Scientist: How does the starting nanobody sit on its target, a putative lipoprotein from Streptococcus?

The target: MKKNLLYGLLIISSLTLVSCSSTDASKGNISTSKIVKKSAKKMTKGEKMKNSLTHVKVGDFNKGGKDGSSKDEVVKLLGKETSATKNDTVETLMWKTGKVRIDVGFINNKVVSKAITGFLYKRDKVISLDDFDAIKTKTSYEIVTDKYGQPDELATTVMNGSEQTTGVWYSNIKGENDKANMTLNFTDGKLTQKNQIGIK

The starting binder: EVQLVESGGGVVQPGGSLRLSCAASGFKIFVRPMAWYRQAAGIERELIASIDPLSFTDYVDSVKGRFTISRDNSENTMYLQMNSLRAEDTGLYYCARRTLSGDRVYYWGQGTLVTVSS

Computed backbone of the complex, before any changes:
């Protein structure tokens, strides 16, 4: 699944639905160029920004942002911010395009947090309370996303040498209303805390 | 481990003031939308004040001008300054951590009780 999506998409969509016209009595078909063009999918601005955000390094908050990307590096990766606020030694930059929002927090000109939201993921499975209850501590982030898909919101901080990742799932949740959600906190990629509100 | 712990509730006379605190651990409050909710007896929790990572604040009309939400990033603590308290302000006050989109709570505090005696 980590392989290039273009390989998988190109092969499957080209052959199952595509039919070169079976021609007339005498001629083969020449549909190859259609297949190649049909498989290319342009990334949205939000998808480009999500990918660029993966290159932003989060520094250790308790060590003044040590090893974090600089503000200049982040602006080079994401472009000029939509909004910014500075309060004492903490600065937050925000990017918004459509429903996609990215927040990056800084101290000492170094990244100490990053967060992204605004993607609506299609999920084949509805997440139920039984699904939530079955998720065990120490489960890896990758195992959870392989089973339940990407979270609708993802945030990362580093504190005292440990990476903290928070994922929030709220699309396609079996709940009483549309506010139902599952929140999973991972320390160095392993689940340490889970919480749910309103899941059935 | 993420925790939100409210304090500062108590009994106060009408017209009085209280300051509520929400101490956060396991995350830094400046990176999340945060809010105060109030629950009166027999009523669902209502959002009364919010603050986001860009320090934008919002208030429900019934508390506007009387309540002030703030945070101290160095202490990792959010506050609610409540002035000119009324009997209708009586209830459980909850600190909440909200999604970046701002429309869902994904962590609640335990609540702190405010009683305005009439």
């Amino acid at each position: 699944m980590k392989k290039n999506l273009l390989y998988g998409l190109l092969i499957i969509s080209s052959l199952t639905l595509v039919s070169c016209s079976s021609t007339d009595a005498s001629k083969g078909n020449i549909s190859t160029s259609k297949i190649v063009k049909k498989s290319a999918k342009k990334m949205t601005k939000g998808e480009k920004m999500k990918n660029s955000l993966t290159h932003v390094k989060v520094g250790d908050f308790n060590k003044g942002g040590k090893d974090g990307s600089s503000k200049d590096e982040v602006v080079k990766l994401l472009g000029k911010e939509t909004s910014a606020t500075k309060n004492d030694t903490v600065e937050t930059l925000m990017w918004k395009t459509g429903k996609v929002r990215i927040d990056v927090g800084f101290i000492n000109n170094k990244v100490v947090s990053k967060a992204i939201t605004g993607f609506l993921y299609k999920r084949d499975k509805v997440i139920s309370l039984d699904d939530f209850d079955a998720i065990k501590t120490k489960t890896s982030y990758e195992i959870v996303t392989d089973k339940y898909g990407q979270p609708d919101e993802l945030a990362t901080t580093v504190m005292n040498g440990s990476e903290q990742t928070t994922g929030v799932w709220y699309s396609n949740i079996k709940g009483e209303n549309d506010k139902a959600n599952m929140t999973l906190n991972f320390t160095d990629g392993k689940l340490t805390q889970k919480n749910q509100i309103g899941i059935k | 481990e993420v925790q939100l712990v409210e304090s500062g509730g108590g009994v106060v006379q009408p017209g009085g003031s209280l300051r509520l605190s929400c101490a956060a651990s396991g995350f830094k409050i400046f990176v999340r939308p945060m809010a105060w909710y109030r629950q009166a007896a027999g009523i669902e929790r209502e959002l009364i004040a919010s603050i986001d990572p860009l320090s934008f604040t919002d208030y429900v009309d019934s508390v506007k001008g009387r309540f002030t939400i703030s945070r101290d990033n160095s202490e990792n603590t959010m506050y609610l300054q409540m002035n000119s308290l009324r009997a209708e302000d009586t209830g459980l006050y909850y600190c909440a951590r909200r999604t970046l989109s701002g429309d869902r709570v994904y962590y609640w505090g335990q609540g702190t009780l405010v009683t305005v005696s009439s």

Colleague: Every structure and binding effect here is computed, not measured. Numbering runs sequentially along each chain, not by an antibody scheme.

The binder lies across a face made mostly of strands. In CDR1, Lys28 and Phe30 rest against target Phe61. In CDR2, Asp52 forms a salt bridge with target Arg101, and Leu54 nestles against target Thr92 and Met94. CDR3 makes backbone hydrogen bonds to target Glu153, Asn181 and Asn195. Each step is compared with the parent sequence, meaning the best design so far.

Scientist: With lysine in place of the binder's Asp52, how well does it bind?

Colleague: Probably far less well, by the prediction. Aspartate pairs with target Arg101, whereas the lysine variant has no reliable pose. Putting a positive charge beside that arginine plausibly turns attraction into repulsion.

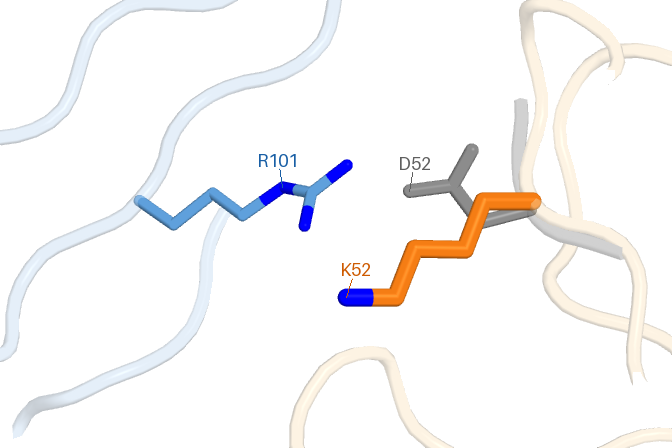
Lysine in place of Asp52, overlaid on the parent's pose near target Arg101, with the old side chain gray, the new orange and target residues blue. Only one of the repeated predictions is pictured each time, with dashes for its possible hydrogen bonds; the description keeps to bonds found in a majority of the models.

Scientist: In which direction does aspartate in place of Tyr106 push binding?

Colleague: Sharply downward, in the model. Aspartate hydrogen-bonds to target Thr183 but loses tyrosine's packing on Val168 and backbone bond to Asn195, and the pose shifts. A charge may be costly to bury here.

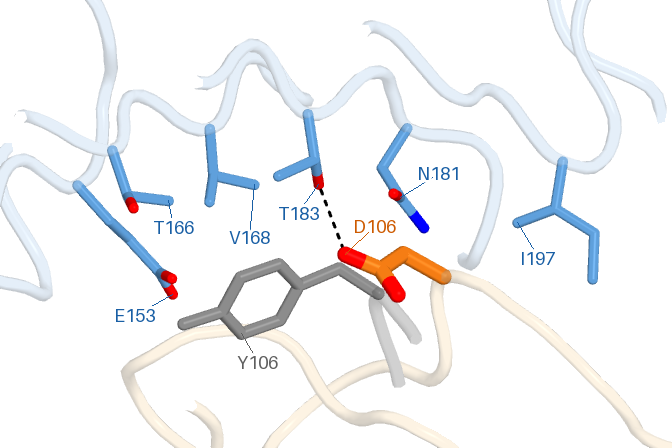
Aspartate in place of Tyr106, near target Val168 and Thr183.

Scientist: Explain what tyrosine in place of Leu54 does.

Colleague: It greatly impairs predicted binding. Tyrosine still touches target Thr92 and Met94 and adds a hydrogen bond to target Asp103, but the backbone bond to Thr85 goes, as does binder Asp52's salt bridge. The ring may be too large for the loop to settle.

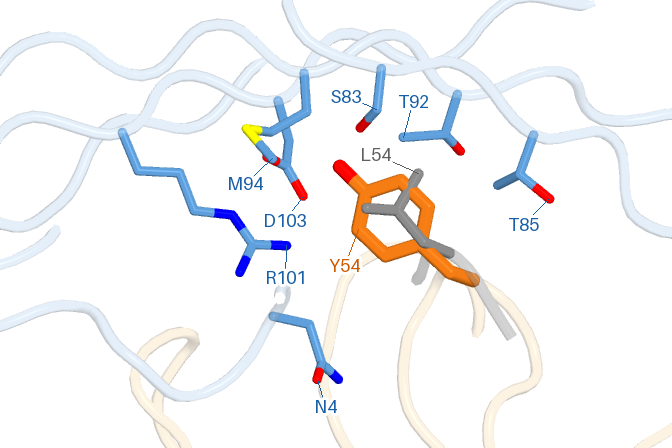
Tyrosine in place of Leu54, near target Thr85, Thr92, Met94 and Asp103.

Scientist: How well does it bind with threonine in place of Val105?

Colleague: Far less well, the model suggests. Valine's backbone bonds to target Asn181, while the variant cannot be placed with confidence. The side chains are similar in shape, and the contacts don't explain so large a drop.

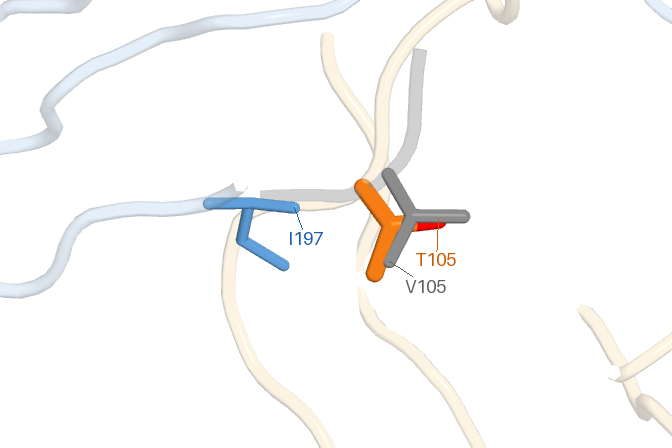
Threonine in place of Val105, near target Ile197.

Scientist: Which way does binding go with glutamine in place of Asp52 and valine in place of Arg104?

Colleague: Steeply downward, as predicted. In the parent sequence, Asp52 pairs with target Arg101, while Arg104 lies against target Tyr170 and Lys179 and bonds to Asp178's backbone. The variant has no dependable pose, and either edit could be responsible.

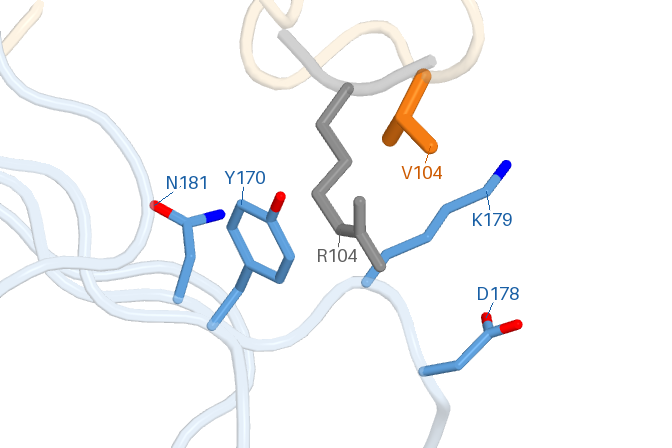
Valine in place of Arg104, near target Tyr170, Asp178 and Lys179.

Scientist: What does tyrosine in place of Pro53 do?

Colleague: It impairs modelled binding. Proline only grazes target Thr92, Arg101 and Asp103. Tyrosine packs against them and hydrogen-bonds to the charged pair, but binder Asp52 loses its salt bridge. The new contacts apparently don't repay the cost of fitting in the ring.

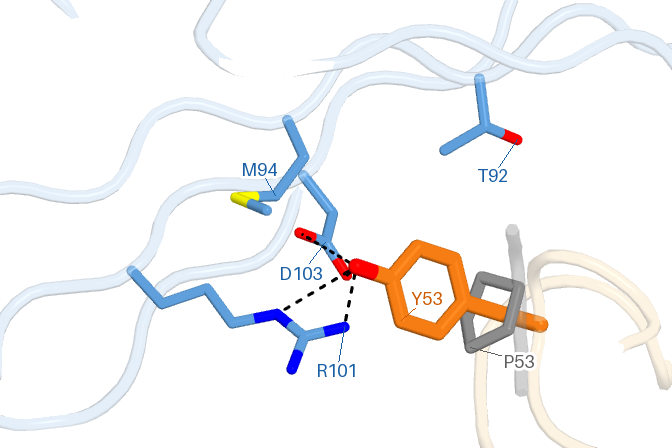
Tyrosine in place of Pro53, near target Thr92, Arg101 and Asp103.

Scientist: With leucine in place of Lys28, how well does it bind?

Colleague: Better than before, by the prediction, so this becomes the parent sequence. Leucine keeps lysine's contacts with target Phe61 and Met159 and adds Val112 and Thr157. This largely greasy patch probably prefers an uncharged side chain. The gain comes despite binder Phe30 losing some packing and Asp52 its salt bridge.

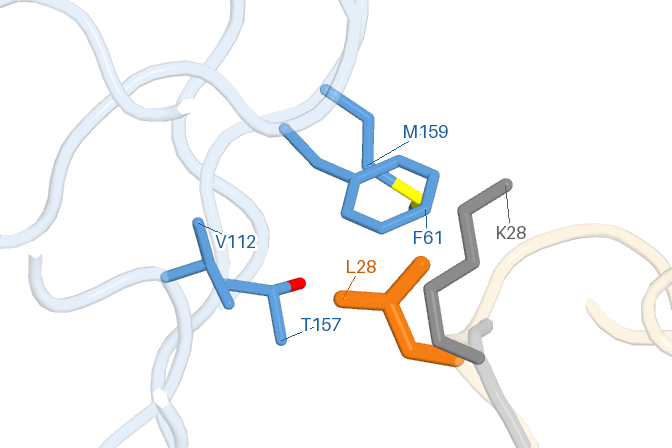
Leucine in place of Lys28, near target Phe61, Val112, Thr157 and Met159.

Scientist: Where does arginine in place of Phe27 push binding?

Colleague: Nowhere much in the model, so the edit is left behind. Phenylalanine hardly reaches target Met159, while arginine hydrogen-bonds to target Gln164 and Thr166. Binder Leu100 loses some packing, which may offset that.

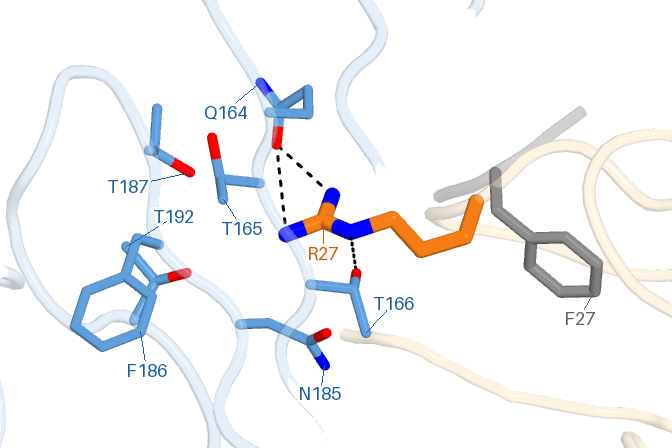
Arginine in place of Phe27, near target Gln164, Thr166 and Asn185.

Scientist: Explain the effect of aspartate in place of Ser101 with glutamine in place of Tyr106.

Colleague: They enhance predicted binding, and both join Leu28 in the parent sequence. Binder position 101 stays at the fringe of the interface. Glutamine trades the ring's packing for a hydrogen bond to target Thr183 and keeps the backbone bond to Asn195. Binder Asp103 also gains a salt bridge with target Lys179. Neither edit can be credited alone.

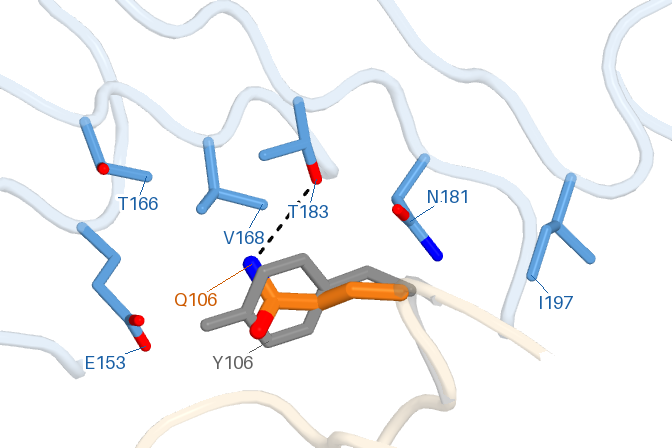
Glutamine in place of Tyr106, near target Val168 and Thr183.

Scientist: How well does it bind with histidine in place of Val31 and tyrosine in place of Leu100?

Colleague: The expectation is about as well as before, so the parent sequence stands. Histidine adds a hydrogen bond to target Ser113 and packs more widely than valine. Tyrosine keeps leucine's backbone bond to target Glu153 but leaves target Arg101 and Ile116. Gains and losses may cancel.

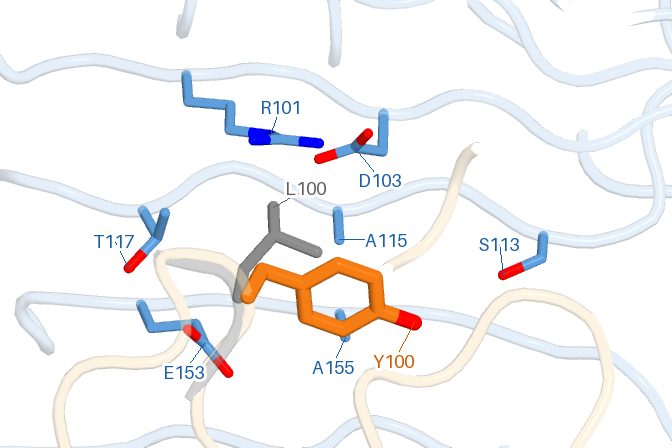
Tyrosine in place of Leu100, near target Ala115, Thr117 and Glu153.

Scientist: In which direction do histidine in place of Leu100 and glutamine in place of Arg104 move binding?

Colleague: Far downward, in the prediction. Histidine bonds to target Glu153 but gives up leucine's packing on target Arg101, Asp103, Ala115 and Ile116. Glutamine keeps arginine's contacts without its charge. Lost packing or lost charge could matter, and this step doesn't separate them.

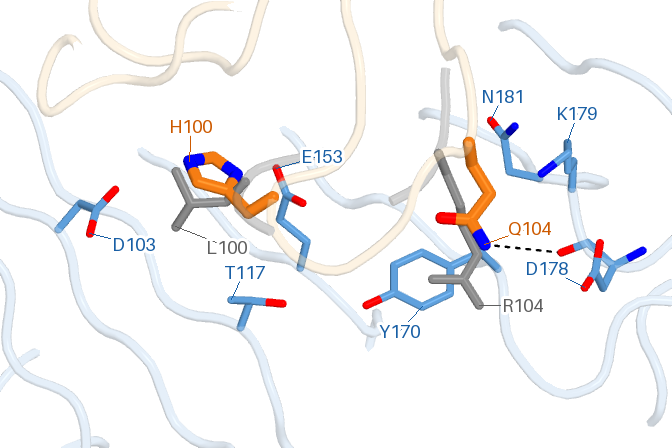
Histidine in place of Leu100 and glutamine in place of Arg104, near target Glu153, Tyr170 and Asp178.

Scientist: What does lysine in place of Gln106 do?

Colleague: It severely impairs computed binding. Glutamine bonds to target Thr183 and, through its backbone, Asn195, whereas lysine yields no trustworthy pose. Together with the aspartate result, this suggests that the site resists either charge.

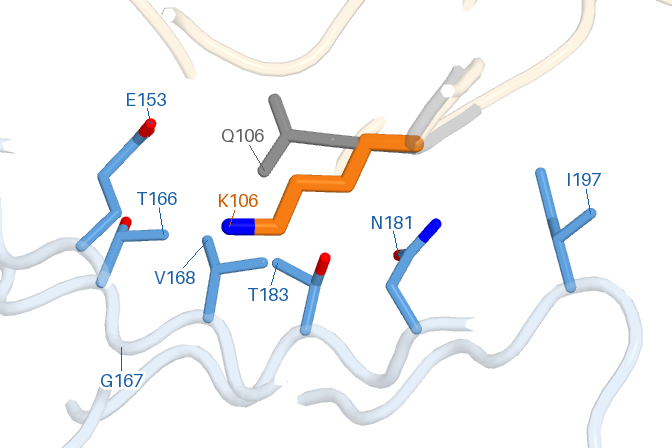
Lysine in place of Gln106, overlaid on the parent's pose near target Val168 and Thr183.

Scientist: How does it bind with tyrosine in place of Leu28 and histidine in place of Arg32?

Colleague: About as well as before in the model, and neither is kept. Tyrosine still covers target Phe61 and Met159 and adds a hydrogen bond to Asn62. Histidine gives up arginine's salt bridge with target Glu153. These effects may be small or may balance.

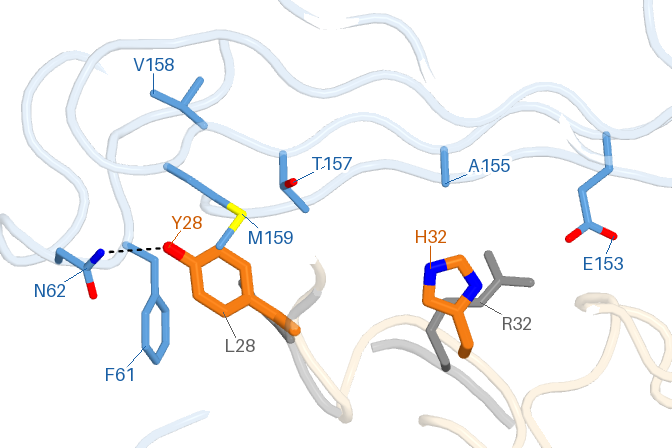
Tyrosine in place of Leu28 and histidine in place of Arg32, near target Phe61, Asn62 and Glu153.

Scientist: Which way do arginine in place of Phe27 and isoleucine in place of Pro53 push it?

Colleague: Predicted binding falls a long way. Arginine now rests on target Met159 and Gln164. Isoleucine touches target Asp103 but loses proline's backbone bond to Thr92. Arginine alone changes little in an earlier parent sequence, so suspicion falls on isoleucine or the combination.

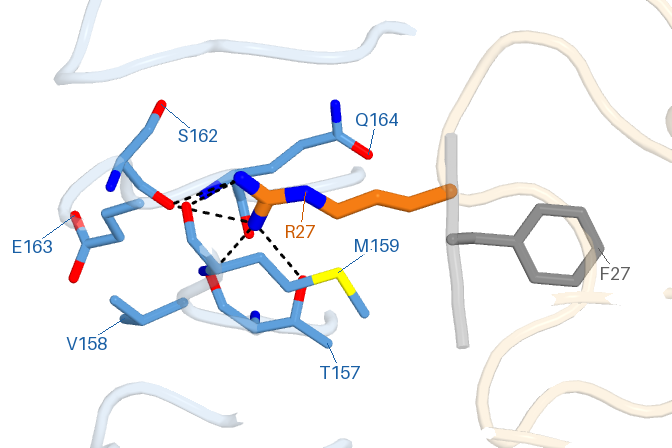
Arginine in place of Phe27, near target Met159 and Gln164.

Scientist: Explain what tyrosine in place of Asp52 and glutamine in place of Tyr107 do.

Colleague: They impair modelled binding. Asp52 pairs with target Arg101 in this parent sequence, while tyrosine finds no lasting partner. Glutamine loses Tyr107's packing on target Thr183 and Asn195 and its hydrogen bond to Asn185. Either loss could contribute.

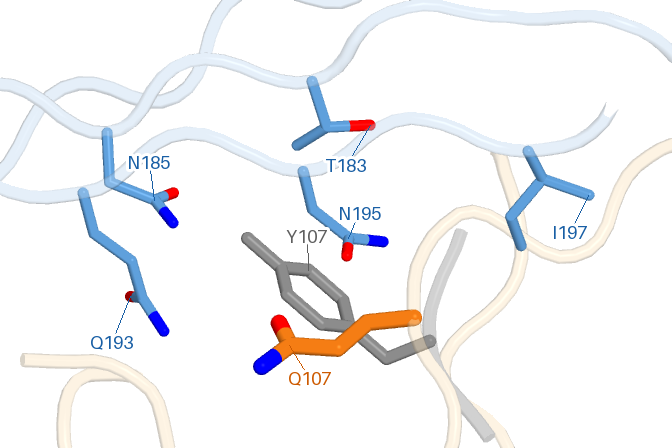
Glutamine in place of Tyr107, near target Thr183, Asn185 and Asn195.

Scientist: With phenylalanine in place of Arg32, how well does it bind?

Colleague: It is expected to bind about as well, so arginine stays. The salt bridge with target Glu153 gives way to ring packing on Ala155 and Thr166, suggesting that this charge pair is replaceable.

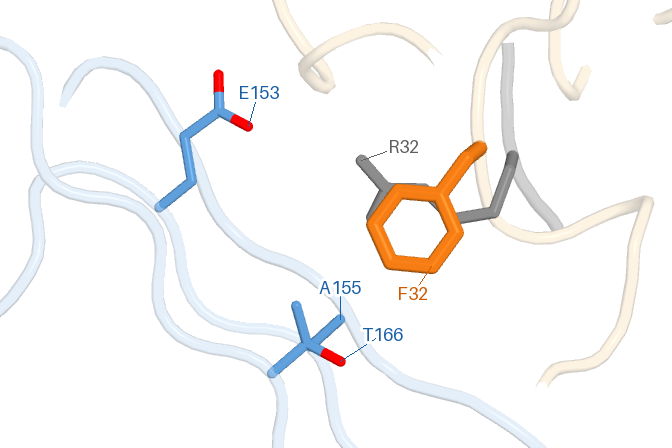
Phenylalanine in place of Arg32, near target Glu153, Ala155 and Thr166.

Scientist: Where does binding go with serine in place of Val31 and threonine in place of Pro53?

Colleague: It stays roughly put in the prediction, and neither edit carries forward. Serine loses most of valine's contact with target Ser113. Threonine exchanges proline's backbone bond to target Thr92 for hydrogen bonds to target Arg101 and Asp103, which plausibly suit a small hydroxyl side chain.

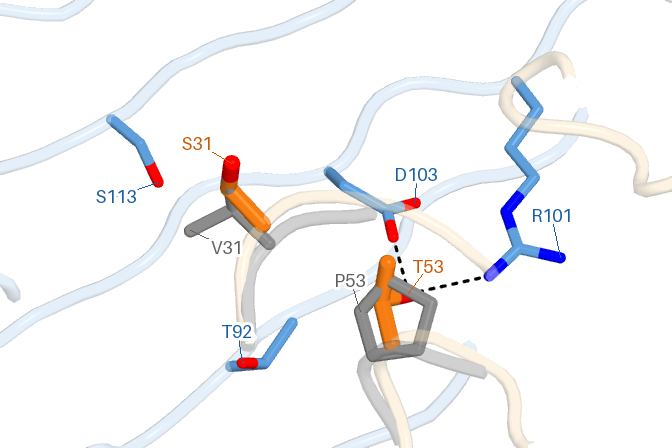
Threonine in place of Pro53 and serine in place of Val31, near target Arg101, Asp103 and Ser113.

Scientist: What does threonine in place of Val31 do?

Colleague: It leaves computed binding essentially unchanged, so valine remains. Threonine rests on target Ser113 as valine does, probably because their shapes match. Binder Gln106 loses its hydrogen bond to target Thr183 without evident cost.

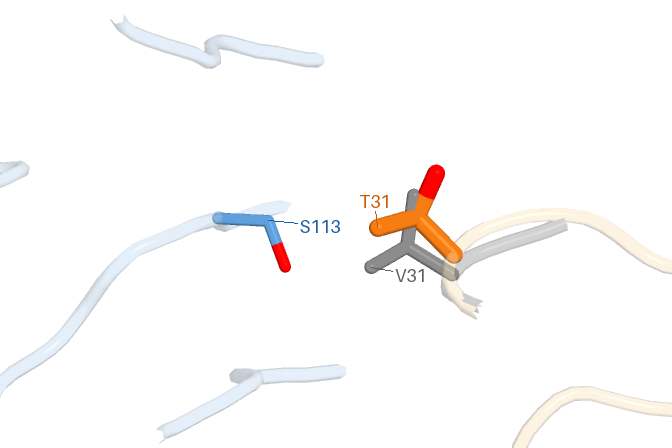
Threonine in place of Val31, near target Ser113.

Scientist: Which design ranks highest overall?

Colleague: The one with leucine in place of Lys28, aspartate in place of Ser101 and glutamine in place of Tyr106. It is predicted to bind far better than the start, with a confidently modelled interface.

Its sequence: EVQLVESGGGVVQPGGSLRLSCAASGFLIFVRPMAWYRQAAGIERELIASIDPLSFTDYVDSVKGRFTISRDNSENTMYLQMNSLRAEDTGLYYCARRTLDGDRVQYWGQGTLVTVSS

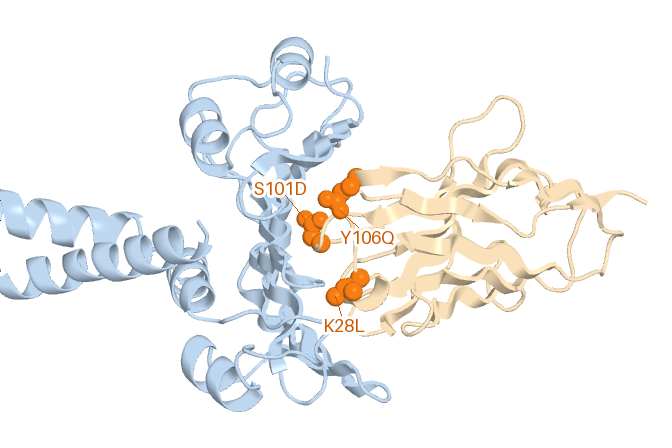
The whole final complex, with the target pale blue, the binder pale orange and side chains that differ from the start as orange spheres.

Scientist: So what does this target want from a binder?

Colleague: The predictions favor a hydrophobic side chain at binder position 28, against target Phe61 and Met159, and leucine at 54, against target Thr92 and Met94. At binder 106 they favor a neutral residue that preserves the backbone bond to target Asn195, with glutamine ranking best when accompanied by binder Asp101. They also favor keeping the binder's Val105, and its Asp52 opposite target Arg101.

Broad packing from leucine or tyrosine at binder 100, arginine at 104 and tyrosine at 107 looks useful too, though that evidence comes from paired edits. Binder positions 27, 31 and 32 appear more forgiving.

The predictions argue against lysine at binder 52, tyrosine at 53 or 54, threonine at 105 and either charge at 106. On this face, extra hydrogen bonds seem to help little when they displace the packing and backbone bonds that seat the loops.